# Side-chain replacements in a nanobody directed at a DUF402 protein

The starting design was a 120-residue nanobody, modelled against a DUF402 domain-containing protein from a Chloroflexota bacterium. A computational model scored predicted interfaces, so all structures and binding changes here were calculated rather than measured.

Target sequence: MYPIVRVQKLIPDGSVWQRYRAYRLPDVHGVARVYGPAGTRWWNPLGGWVTRTPGISLFHPGHPFVISCHGPDDDKRFYIDIVRASTVGGDLIEYLDLYLDVMIDSARSVSEKDEQHLHRLDAAEQAFVRRARDDVRARIAARDPLFDPGSEYFALPAEAKLLEAVPD

Starting nanobody: EVQLVESGGGLVQPGGSLRLSCTTSTSYFRIYTMGWYRQAPGKQRELVASITSSGKTKYADSMKGRFTISRDNARNTVFLEMNNLTTEDTAVYYCNADFIFDPMPPEDYWGQGTQVTVSS

Predicted complex (target, then binder):
């Protein structure tokens, strides 16, 4: 059916901060797509949590962001990590989280989270993060398909909707 | 981190009214579901009312019609209007901010509580 992939979010000290297992969907325009059904278990040092909604996350080594779109069909929301060094392997996807997150609610309101942690980065990395955040905001305003829940990047085949969350 | 500060509690006679306020420190207040809970001595904490980011409200059955929850996103504040109070409403009232935005970890913050006492 769909192969299982491991996804690992790293932080700047090199440690794995969060991880989960989900289904690899066919790429769209060279962008890797990962589907996590509702109930997908995420792990962190505190033990983890489970998602309440299905979601598709987008990965590409050239993107300074990772895009996740979650929610029922009529209430999609976006969570965008600002990142560096994404790698997309056959069974492992990794990326370096640079702390700043951008969120888009179902009404398309944009907000940012965790900006207070930017001071942990050197000045060059902080500048990179701010440029990437500005690019994300500009793309959202321009209706870039990467941030559009109706685009082909977020198309979920009917048979994939029947998949259950990957077991631990 | 999110800090929640309740105010507006106090002593009131039966049949009276109070307005509780809860102010938050977060710049992204509007993404939280805000709620009021209460705990009377010897009882479990129970939901009184909640209000989502879009303004959808939910009330415990026993409070329906007497209590009104509202929010002011510009001032990062949630309110509870309490009318026709009885001695059974005596409790500590807690403000709650709940954030569930997949795939982010869920967040759950509580205020210190404000005492409401309904007594003759």
């Amino acid at each position: 059916m769909y192969p299982i992939v491991r996804v690992q979010k790293l932080i700047p000290d090199g440690s794995v901060w969060q991880r989960y297992r989900a289904y690899r969907l066919p790429d769209v325009h060279g962008v890797a797509r990962v589907y996590g059904p509702a109930g997908t278990r995420w792990w962190n040092p505190l033990g983890g949590w489970v998602t309440r909604t299905p979601g598709i996350s987008l990965f590409h080594p050239g993107h300074p962001f990772v895009i996740s779109c979650h929610g029922p069909d009529d209430d999609k929301r976006f969570y965008i990590d600002i990142v560096r060094a994404s790698t997309v392997g056959g069974d492992l996807i990794e990326y370096l989280d640079l702390y700043l997150d951008v969120m888009i609610d179902s009404a398309r309101s944009v907000s940012e989270k965790d900006e207070q942690h930017l001071h942990r980065l050197d000045a060059a990395e902080q500048a990179f993060v701010r440029r990437a955040r500005d690019d994300v905001r500009a793309r959202i305003a321009a209706r870039d398909p990467l941030f559009d829940p109706g685009s082909e990047y977020f198309a979920l085949p009917a048979e994939a909707k029947l998949l259950e969350a990957v077991p631990d | 981190e999110v800090q929640l500060v309740e105010s507006g509690g106090g002593l009131v006679q039966p049949g009276g009214s109070l307005r509780l306020s809860c102010t938050t420190s977060t710049s992204y207040f509007r993404i939280y579901t805000m709620g009021w809970y209460r705990q009377a001595p010897g009882k479990q904490r129970e939901l009184v009312a909640s209000i989502t980011s879009s303004g959808k409200t939910k009330y415990a059955d026993s409070m329906k019609g007497r209590f009104t929850i509202s929010r002011d996103n510009a001032r990062n504040t949630v309110f509870l209007e309490m009318n026709n109070l009885t001695t059974e409403d005596t409790a500590v009232y807690y403000c709650n901010a709940d954030f569930i935005f997949d795939p982010m970890p869920p967040e759950d913050y509580w205020g210190q509580g404000t005492q409401v006492t309904v007594s003759s």

Numbering is sequential along each chain, not by an antibody scheme, and residues belong to the nanobody unless assigned to the target. CDR3, spanning positions 98–108 in this account, supplied most of the initial interface. F101 lay against target R77, F78, Y79 and M103, D102 met the target's R52–T53 loop, and P103 sat among strand residues of the target. In CDR1, Y28 and I31 reached target K113 and M103, respectively. Each round modified the incumbent, the best design up to that point.

## Round 1: I100G+D102S+P105L

I100 had rested on target R52, D102 had hydrogen-bonded to target R52 and T53, and P105 had lain on target W49. Introducing I100G+D102S+P105L brought a large decline in predicted binding. No reliable pose emerged, perhaps because the loop lost an acid, a packing side chain and a stiffening proline at once.

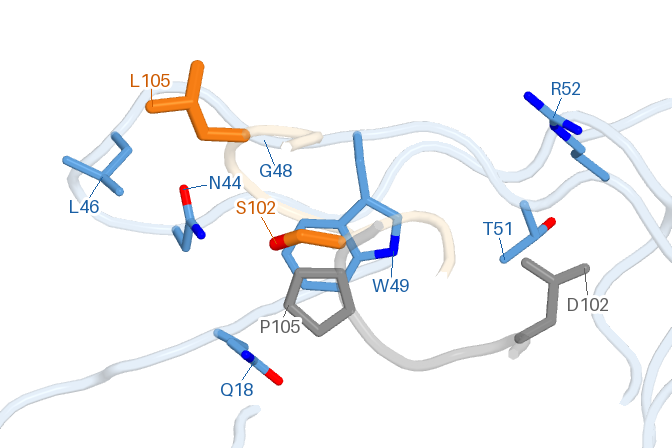
D102S and P105L overlaid on the earlier pose near target W49, T51 and R52, with old side chains gray, new ones orange and target residues blue. Dashes in these pictures mark polar contacts in a single prediction; some don't hold up in repeat predictions, and the text doesn't count them.

## Round 2: D98E+P103E+M104E

D98 had no steady partner, P103 packed against target W42, S68, H70 and Y79, and M104 against target Y79 and K113. The modelled complex suggested that D98E+P103E+M104E tightened binding, and the variant became the incumbent.

E98 formed a salt bridge with target R52. E103 kept the proline's packing partners and hydrogen-bonded to target H70. E104 hydrogen-bonded to target Y79 and paired with target K113, which lost its bridge to E107. Glutamate plausibly suited these sites because its methylene groups can pack while its carboxylate reaches polar partners. That apparently outweighed E104's proximity to the like-charged target D101 and D114.

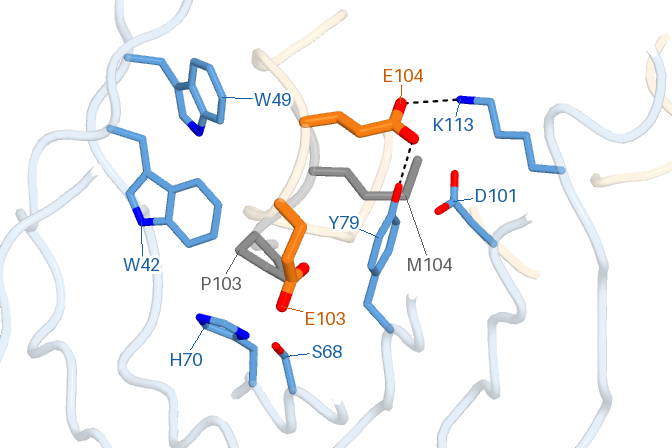
P103E and M104E with target W42, H70, Y79 and K113.

## Round 3: F99M+I100L+D102N

F99 touched target M103, I100 lay on target R77, and D102 now held a salt bridge with target R52. The F99M+I100L+D102N variant was predicted to associate less readily than the incumbent. M99 found no stable contact, L100 lost a backbone hydrogen bond to target R77, and N102 kept target T53 but released R52. Neutralizing an acid beside that arginine probably contributed.

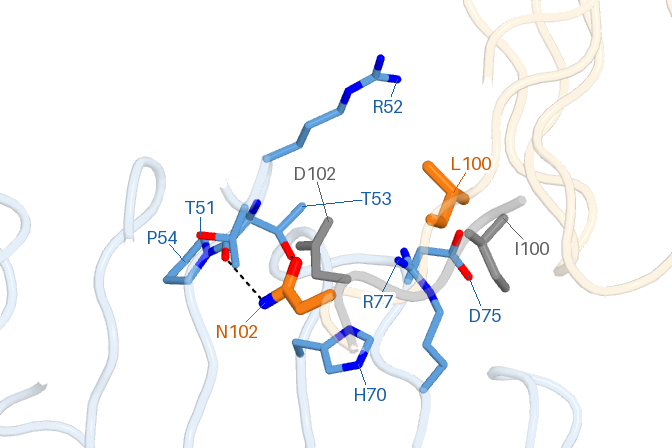
D102N and I100L with target R52, T53, H70 and R77.

## Round 4: R30K+I100F+P105V

R30, in CDR1, hydrogen-bonded to target S109, while I100 and P105 rested on target R77 and W49. With R30K+I100F+P105V, modelled binding was severely compromised. The binder could not be placed with confidence, so the cause remained uncertain, although a bulkier residue at 100 and the missing proline could both have reshaped CDR3.

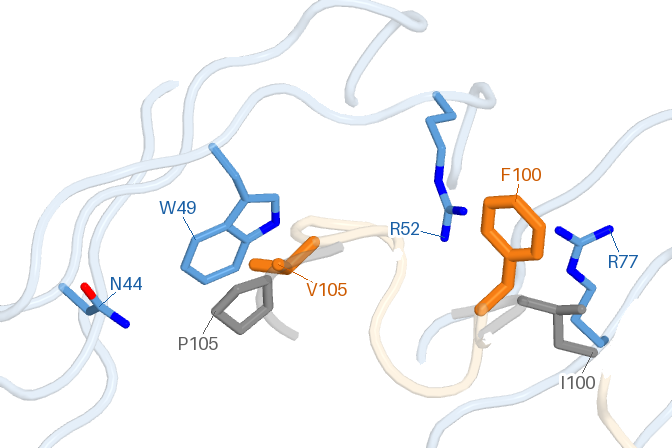
I100F and P105V superimposed on the earlier pose beside target W49, R52 and R77.

## Round 5: I100V+D102K+E103K

I100 packed on target R77, and the acids D102 and E103 engaged target R52 and H70. Owing to I100V+D102K+E103K, the predicted complex weakened greatly. No dependable pose remained. The double charge reversal was the likeliest cause, since it directed lysines toward an arginine and a hydrogen-bonding histidine.

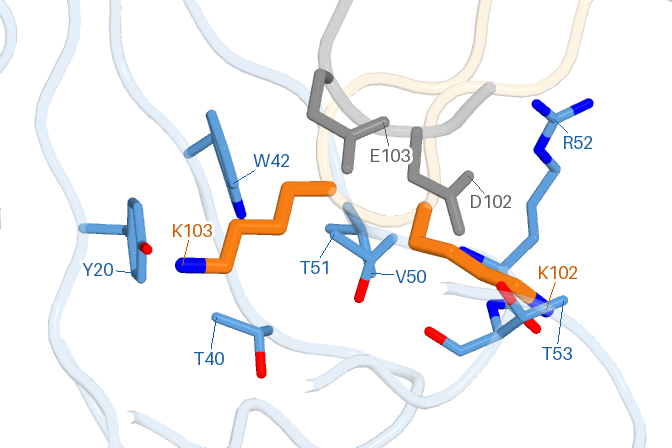
E103K and D102K overlaid on the earlier pose near target W42, R52 and T53.

## Round 6: D102E+E103P+P105G

D102 gripped the target's R52–T53 loop, E103 hydrogen-bonded to target H70, and P105 covered target W49. The D102E+E103P+P105G variant bound far worse in the model. E102 retained most of the aspartate's contacts, though not its salt bridge. P103 gave up the hydrogen bond to target H70, and G105 only grazed the target tryptophan. These two losses, with glycine's added flexibility, seemed the likelier explanation.

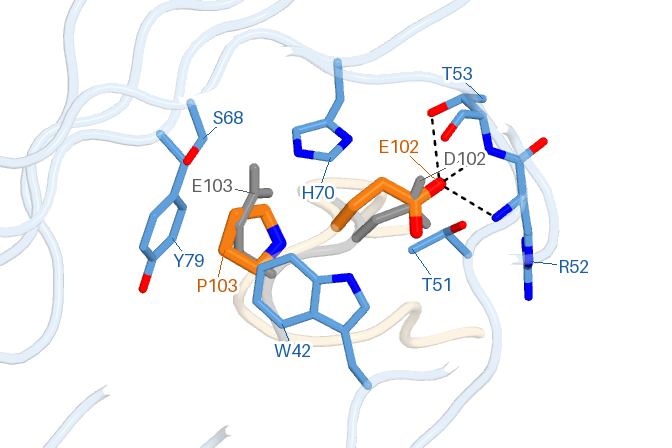
D102E and E103P with target W42, R52, H70 and Y79.

## Round 7: T52I+D102E

T52, in CDR2, scarcely reached target D75, and D102 contacted target T51, R52, T53 and H70. Introducing T52I+D102E improved predicted binding, and both replacements were carried forward. I52 packed on target D75, presumably helped by its larger side chain. E102 again kept the hydrogen bonds without the salt bridge. Its acceptability here pointed to the other two replacements as the main trouble in round 6.

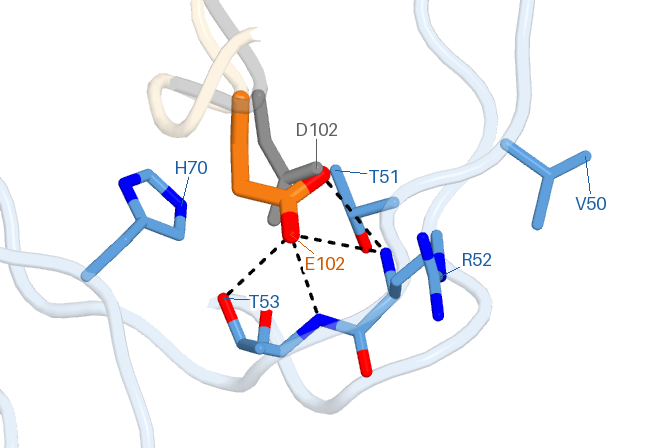
D102E with target T51, R52, T53 and H70.

## Round 8: S53N+S54R

In CDR2, S53 hydrogen-bonded to target D105 and S54 lay against target A107. The model suggested that S53N+S54R loosened binding relative to the incumbent. R54 stayed on target A107, while N53 kept target D105 and gained a hydrogen bond to target S109 as R30 lost its own. This exchange did not clearly account for the decline.

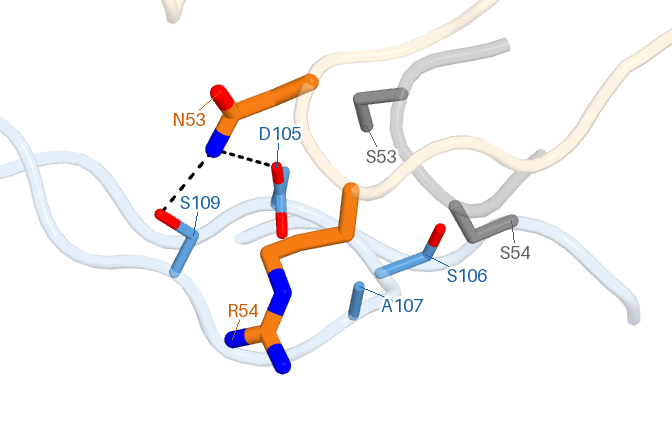
S53N and S54R with target D105, S106, A107 and S109.

## Round 9: F99S+E104P

F99 by now only brushed target M103 and K113, whereas E104 bonded to target Y79 and K113. The F99S+E104P variant was expected to associate much less readily. It had no credible pose. Proline could make neither of the glutamate's polar side-chain contacts and may also have distorted the loop.

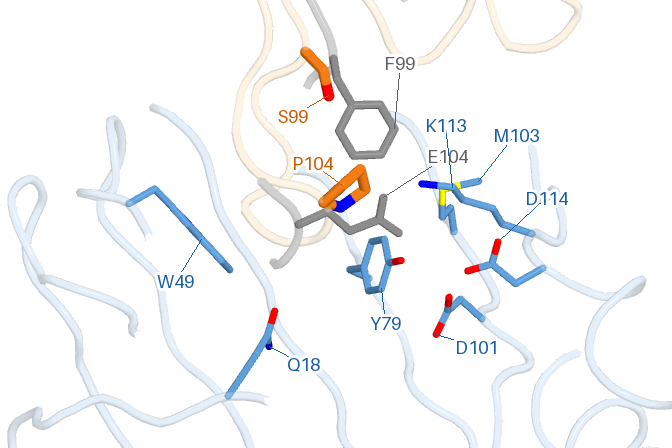
E104P and F99S with target Y79, M103 and K113.

## Round 10: I52Y+K56H+E103Y

I52 packed on target D75, K56 of CDR2 formed a salt bridge with target D74, and E103 hydrogen-bonded to target Q18 and H70. Making I52Y+K56H+E103Y greatly impaired predicted binding. Both tyrosines kept their predecessors' packing partners, but the salt bridge and both of E103's hydrogen bonds disappeared. Aromatic bulk apparently could not substitute for these polar interactions.

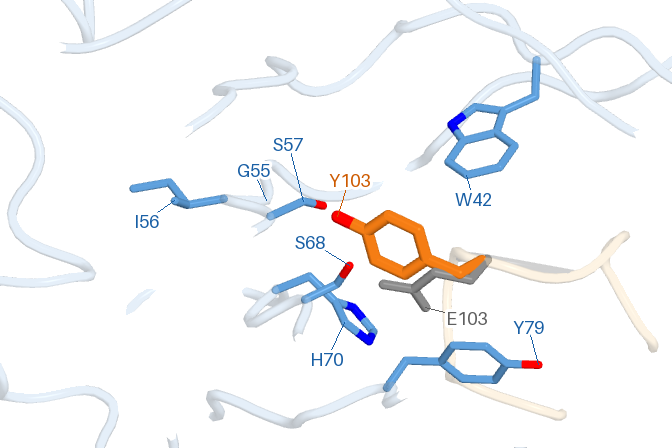
E103Y with target W42, S68, H70 and Y79.

## Round 11: F99V+F101I+E103P

F99 made only marginal contact, F101 spanned target R77, F78, Y79 and M103, and E103 engaged target H70. Under F99V+F101I+E103P, the modelled complex became far weaker, and its pose could not be trusted. Removing the ring at 101 and the carboxylate at 103 probably undermined two central contacts together.

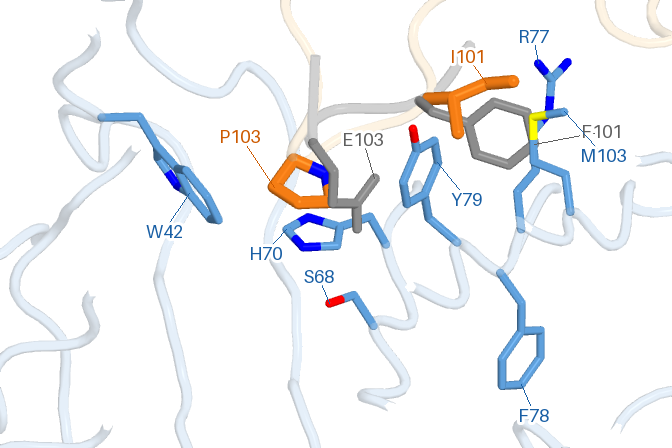
E103P and F101I with target H70, F78, Y79 and M103.

## Round 12: S54T+E103M+E104W

S54 touched target A107, E103 bonded to target H70, and E104 to target Y79 and K113. The S54T+E103M+E104W variant was computed to bind far more poorly. T54 added contact with target S106, but M103 of the binder lost target H70, and W104 left its predecessor's partners for target E115. Since methionine resembles glutamate in length, the result suggested that size alone was insufficient at 103.

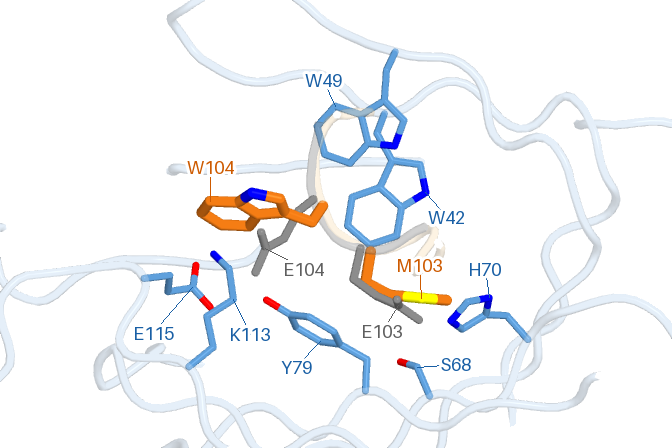
E103M and E104W with target H70, Y79, K113 and E115.

## Round 13: F101W+E102Q+E103I

F101 lay across target R77–Y79 and M103, E102 hydrogen-bonded to target R52 and T53, and E103 to target H70. Introducing F101W+E102Q+E103I produced a steep fall in predicted binding. W101 extended its packing to target I104 and D105, but those side-chain hydrogen bonds vanished, as did E104's salt bridge with target K113. The larger ring seemingly could not offset the loss of two acids.

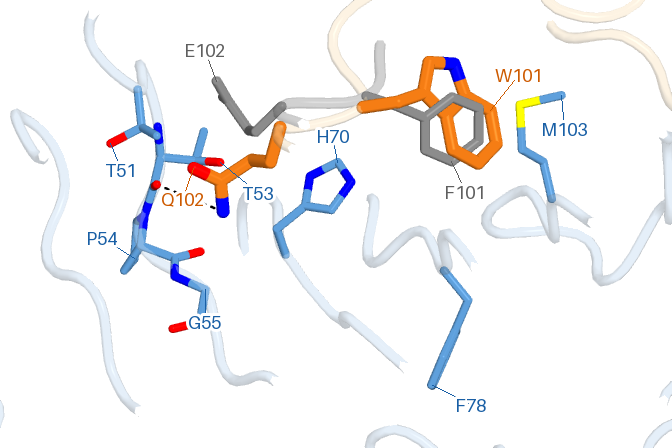
E102Q and F101W with target T53, H70, F78 and M103.

## Round 14: I52K+S53Y+E103L

I52 and S53 contacted target D75 and D105, respectively, and E103 sat among target W42, S68, H70 and Y79. The model indicated that I52K+S53Y+E103L loosened binding drastically. No convincing pose was found. Leucine could not hydrogen-bond to the target histidine, and tyrosine may have crowded the CDR2 contact.

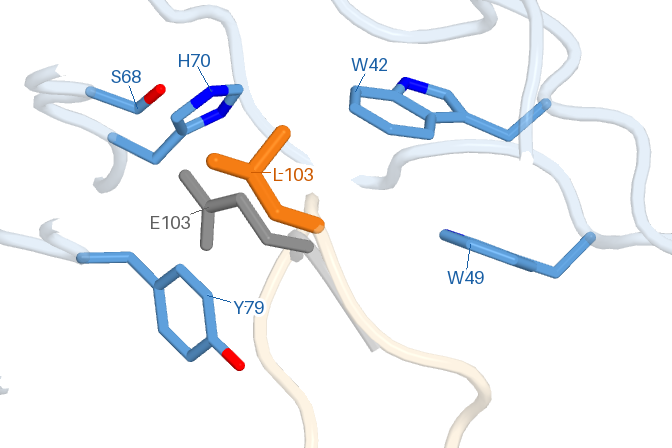
E103L with target W42, S68, H70 and Y79.

## Round 15: I31W+F99Y+E107D

I31 packed on target M103, F99 lay at the fringe of target M103 and K113, and E107 had regained its salt bridge with target K113. The I31W+F99Y+E107D variant was predicted to associate more readily and became the incumbent.

W31 kept target M103, added packing on target K113 and hydrogen-bonded to target S111. Y99 made a backbone hydrogen bond to target R52, while D107 had no lasting partner. S53 now bonded to the backbone of target S106 and A107. The indole, offering both a broad face and a hydrogen-bond donor, was a plausible source of the gain, although it was not tested alone.

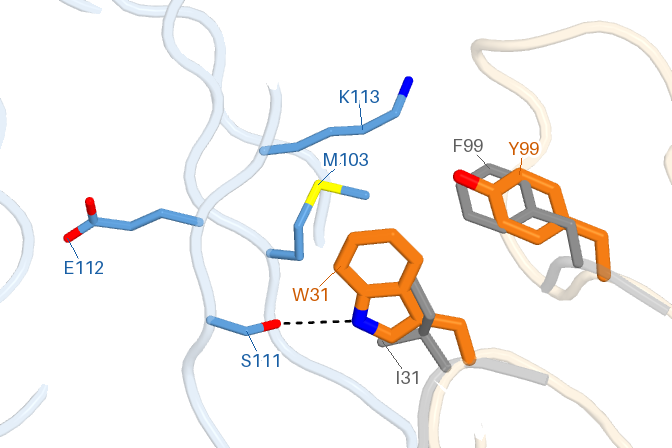
I31W and F99Y with target M103, S111 and K113.

## Round 16: E98H+I100L+F101G

E98 barely reached target R52, I100 packed on target R77 and D105, and F101 covered target R77–Y79, M103 and I104. With E98H+I100L+F101G in place, expected binding was badly compromised. The pose became indeterminate, most plausibly because glycine left the phenylalanine's site empty.

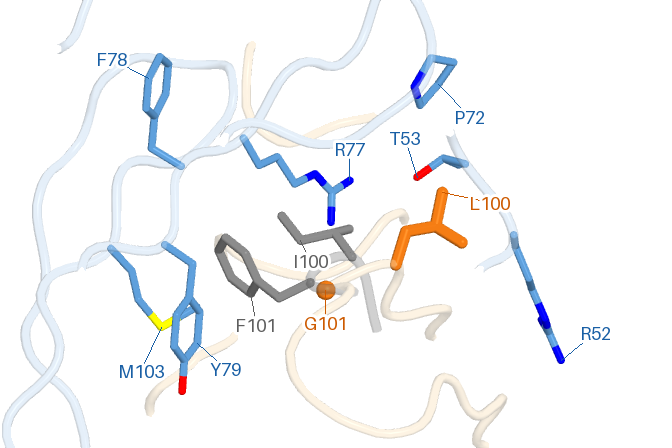
F101G and I100L with target R77, F78, Y79 and M103.

## Round 17: S53E+S54G+P106G

S53 and S54 fitted against the target's S106–A107 loop, and P106 rested on target W49. As a result of S53E+S54G+P106G, the computed complex weakened sharply and lacked a well-defined pose. Glutamate may have been repelled by target D105, while the glycines removed packing and probably loosened two loops.

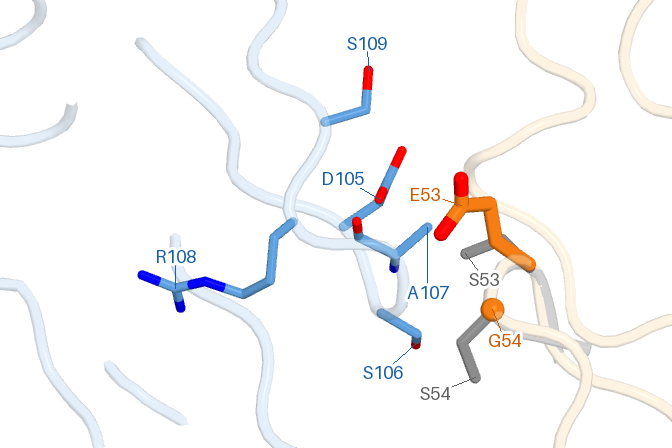
S53E and S54G superimposed on the earlier pose beside target D105, S106 and A107.

## Round 18: F101I+E102S+E104F

F101 occupied the patch around target F78, E102 held target R52 and T53, and E104 bonded to target Y79 and K113. The F101I+E102S+E104F variant bound far less well in prediction. I101 merely skimmed target H70 and R77, and S102 bonded to target H70 but lost the R52–T53 loop. F104 kept the packing without the polar side-chain contacts, and W31 shifted off target S111 and K113. These combined losses probably explained the decline.

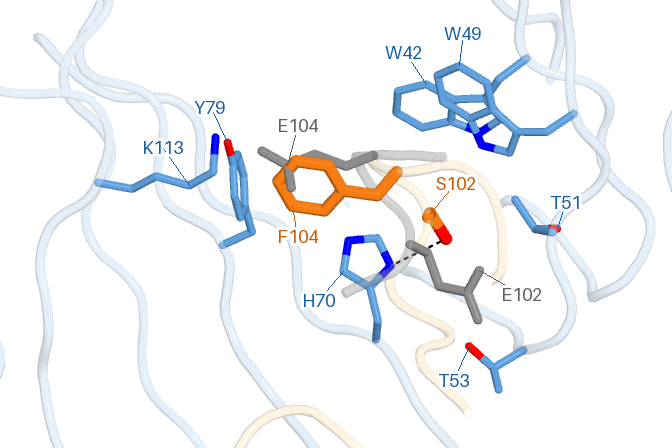
E102S and E104F with target T53, H70, Y79 and K113.

## The final design and what the predictions favored

The best design came from round 15 and carried I31W+T52I+D98E+F99Y+D102E+P103E+M104E+E107D. Its interface was modelled with confidence, and it was predicted to bind far better than the starting nanobody.

Final nanobody: EVQLVESGGGLVQPGGSLRLSCTTSTSYFRWYTMGWYRQAPGKQRELVASIISSGKTKYADSMKGRFTISRDNARNTVFLEMNNLTTEDTAVYYCNAEYIFEEEPPDDYWGQGTQVTVSS

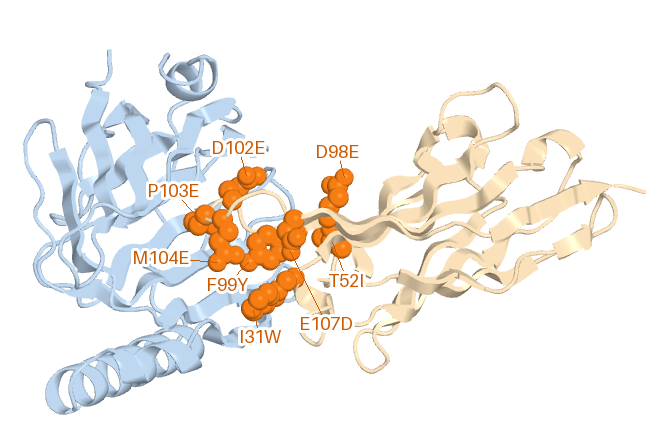
The final complex, with the target pale blue, the nanobody pale orange and side chains that differ from the start shown as orange spheres.

Because replacements were always made in groups, individual preferences remained inferences. The predictions favored a CDR3 with phenylalanine at 101, over target R77–Y79 and M103, followed by three acids: one at 102 for the target's R52–T53 loop, glutamate at 103 for target H70, and glutamate at 104 for target Y79 and K113. Isoleucine at 100, against target R77, and prolines at 105 and 106, against target W49, framed this core.

Around it, the favored design had tryptophan at 31 across target M103, S111 and K113, arginine at 30 by target D105 and S109, and an aromatic residue at 99. In CDR2 it had isoleucine at 52 and lysine at 56 facing target D75 and D74, with small serines at 53 and 54 against the target's S106–A107 loop. The changes to avoid, on these predictions, were neutralizing or reversing the acids at 102–104, shrinking F101, replacing the prolines at 105 and 106, and enlarging S53.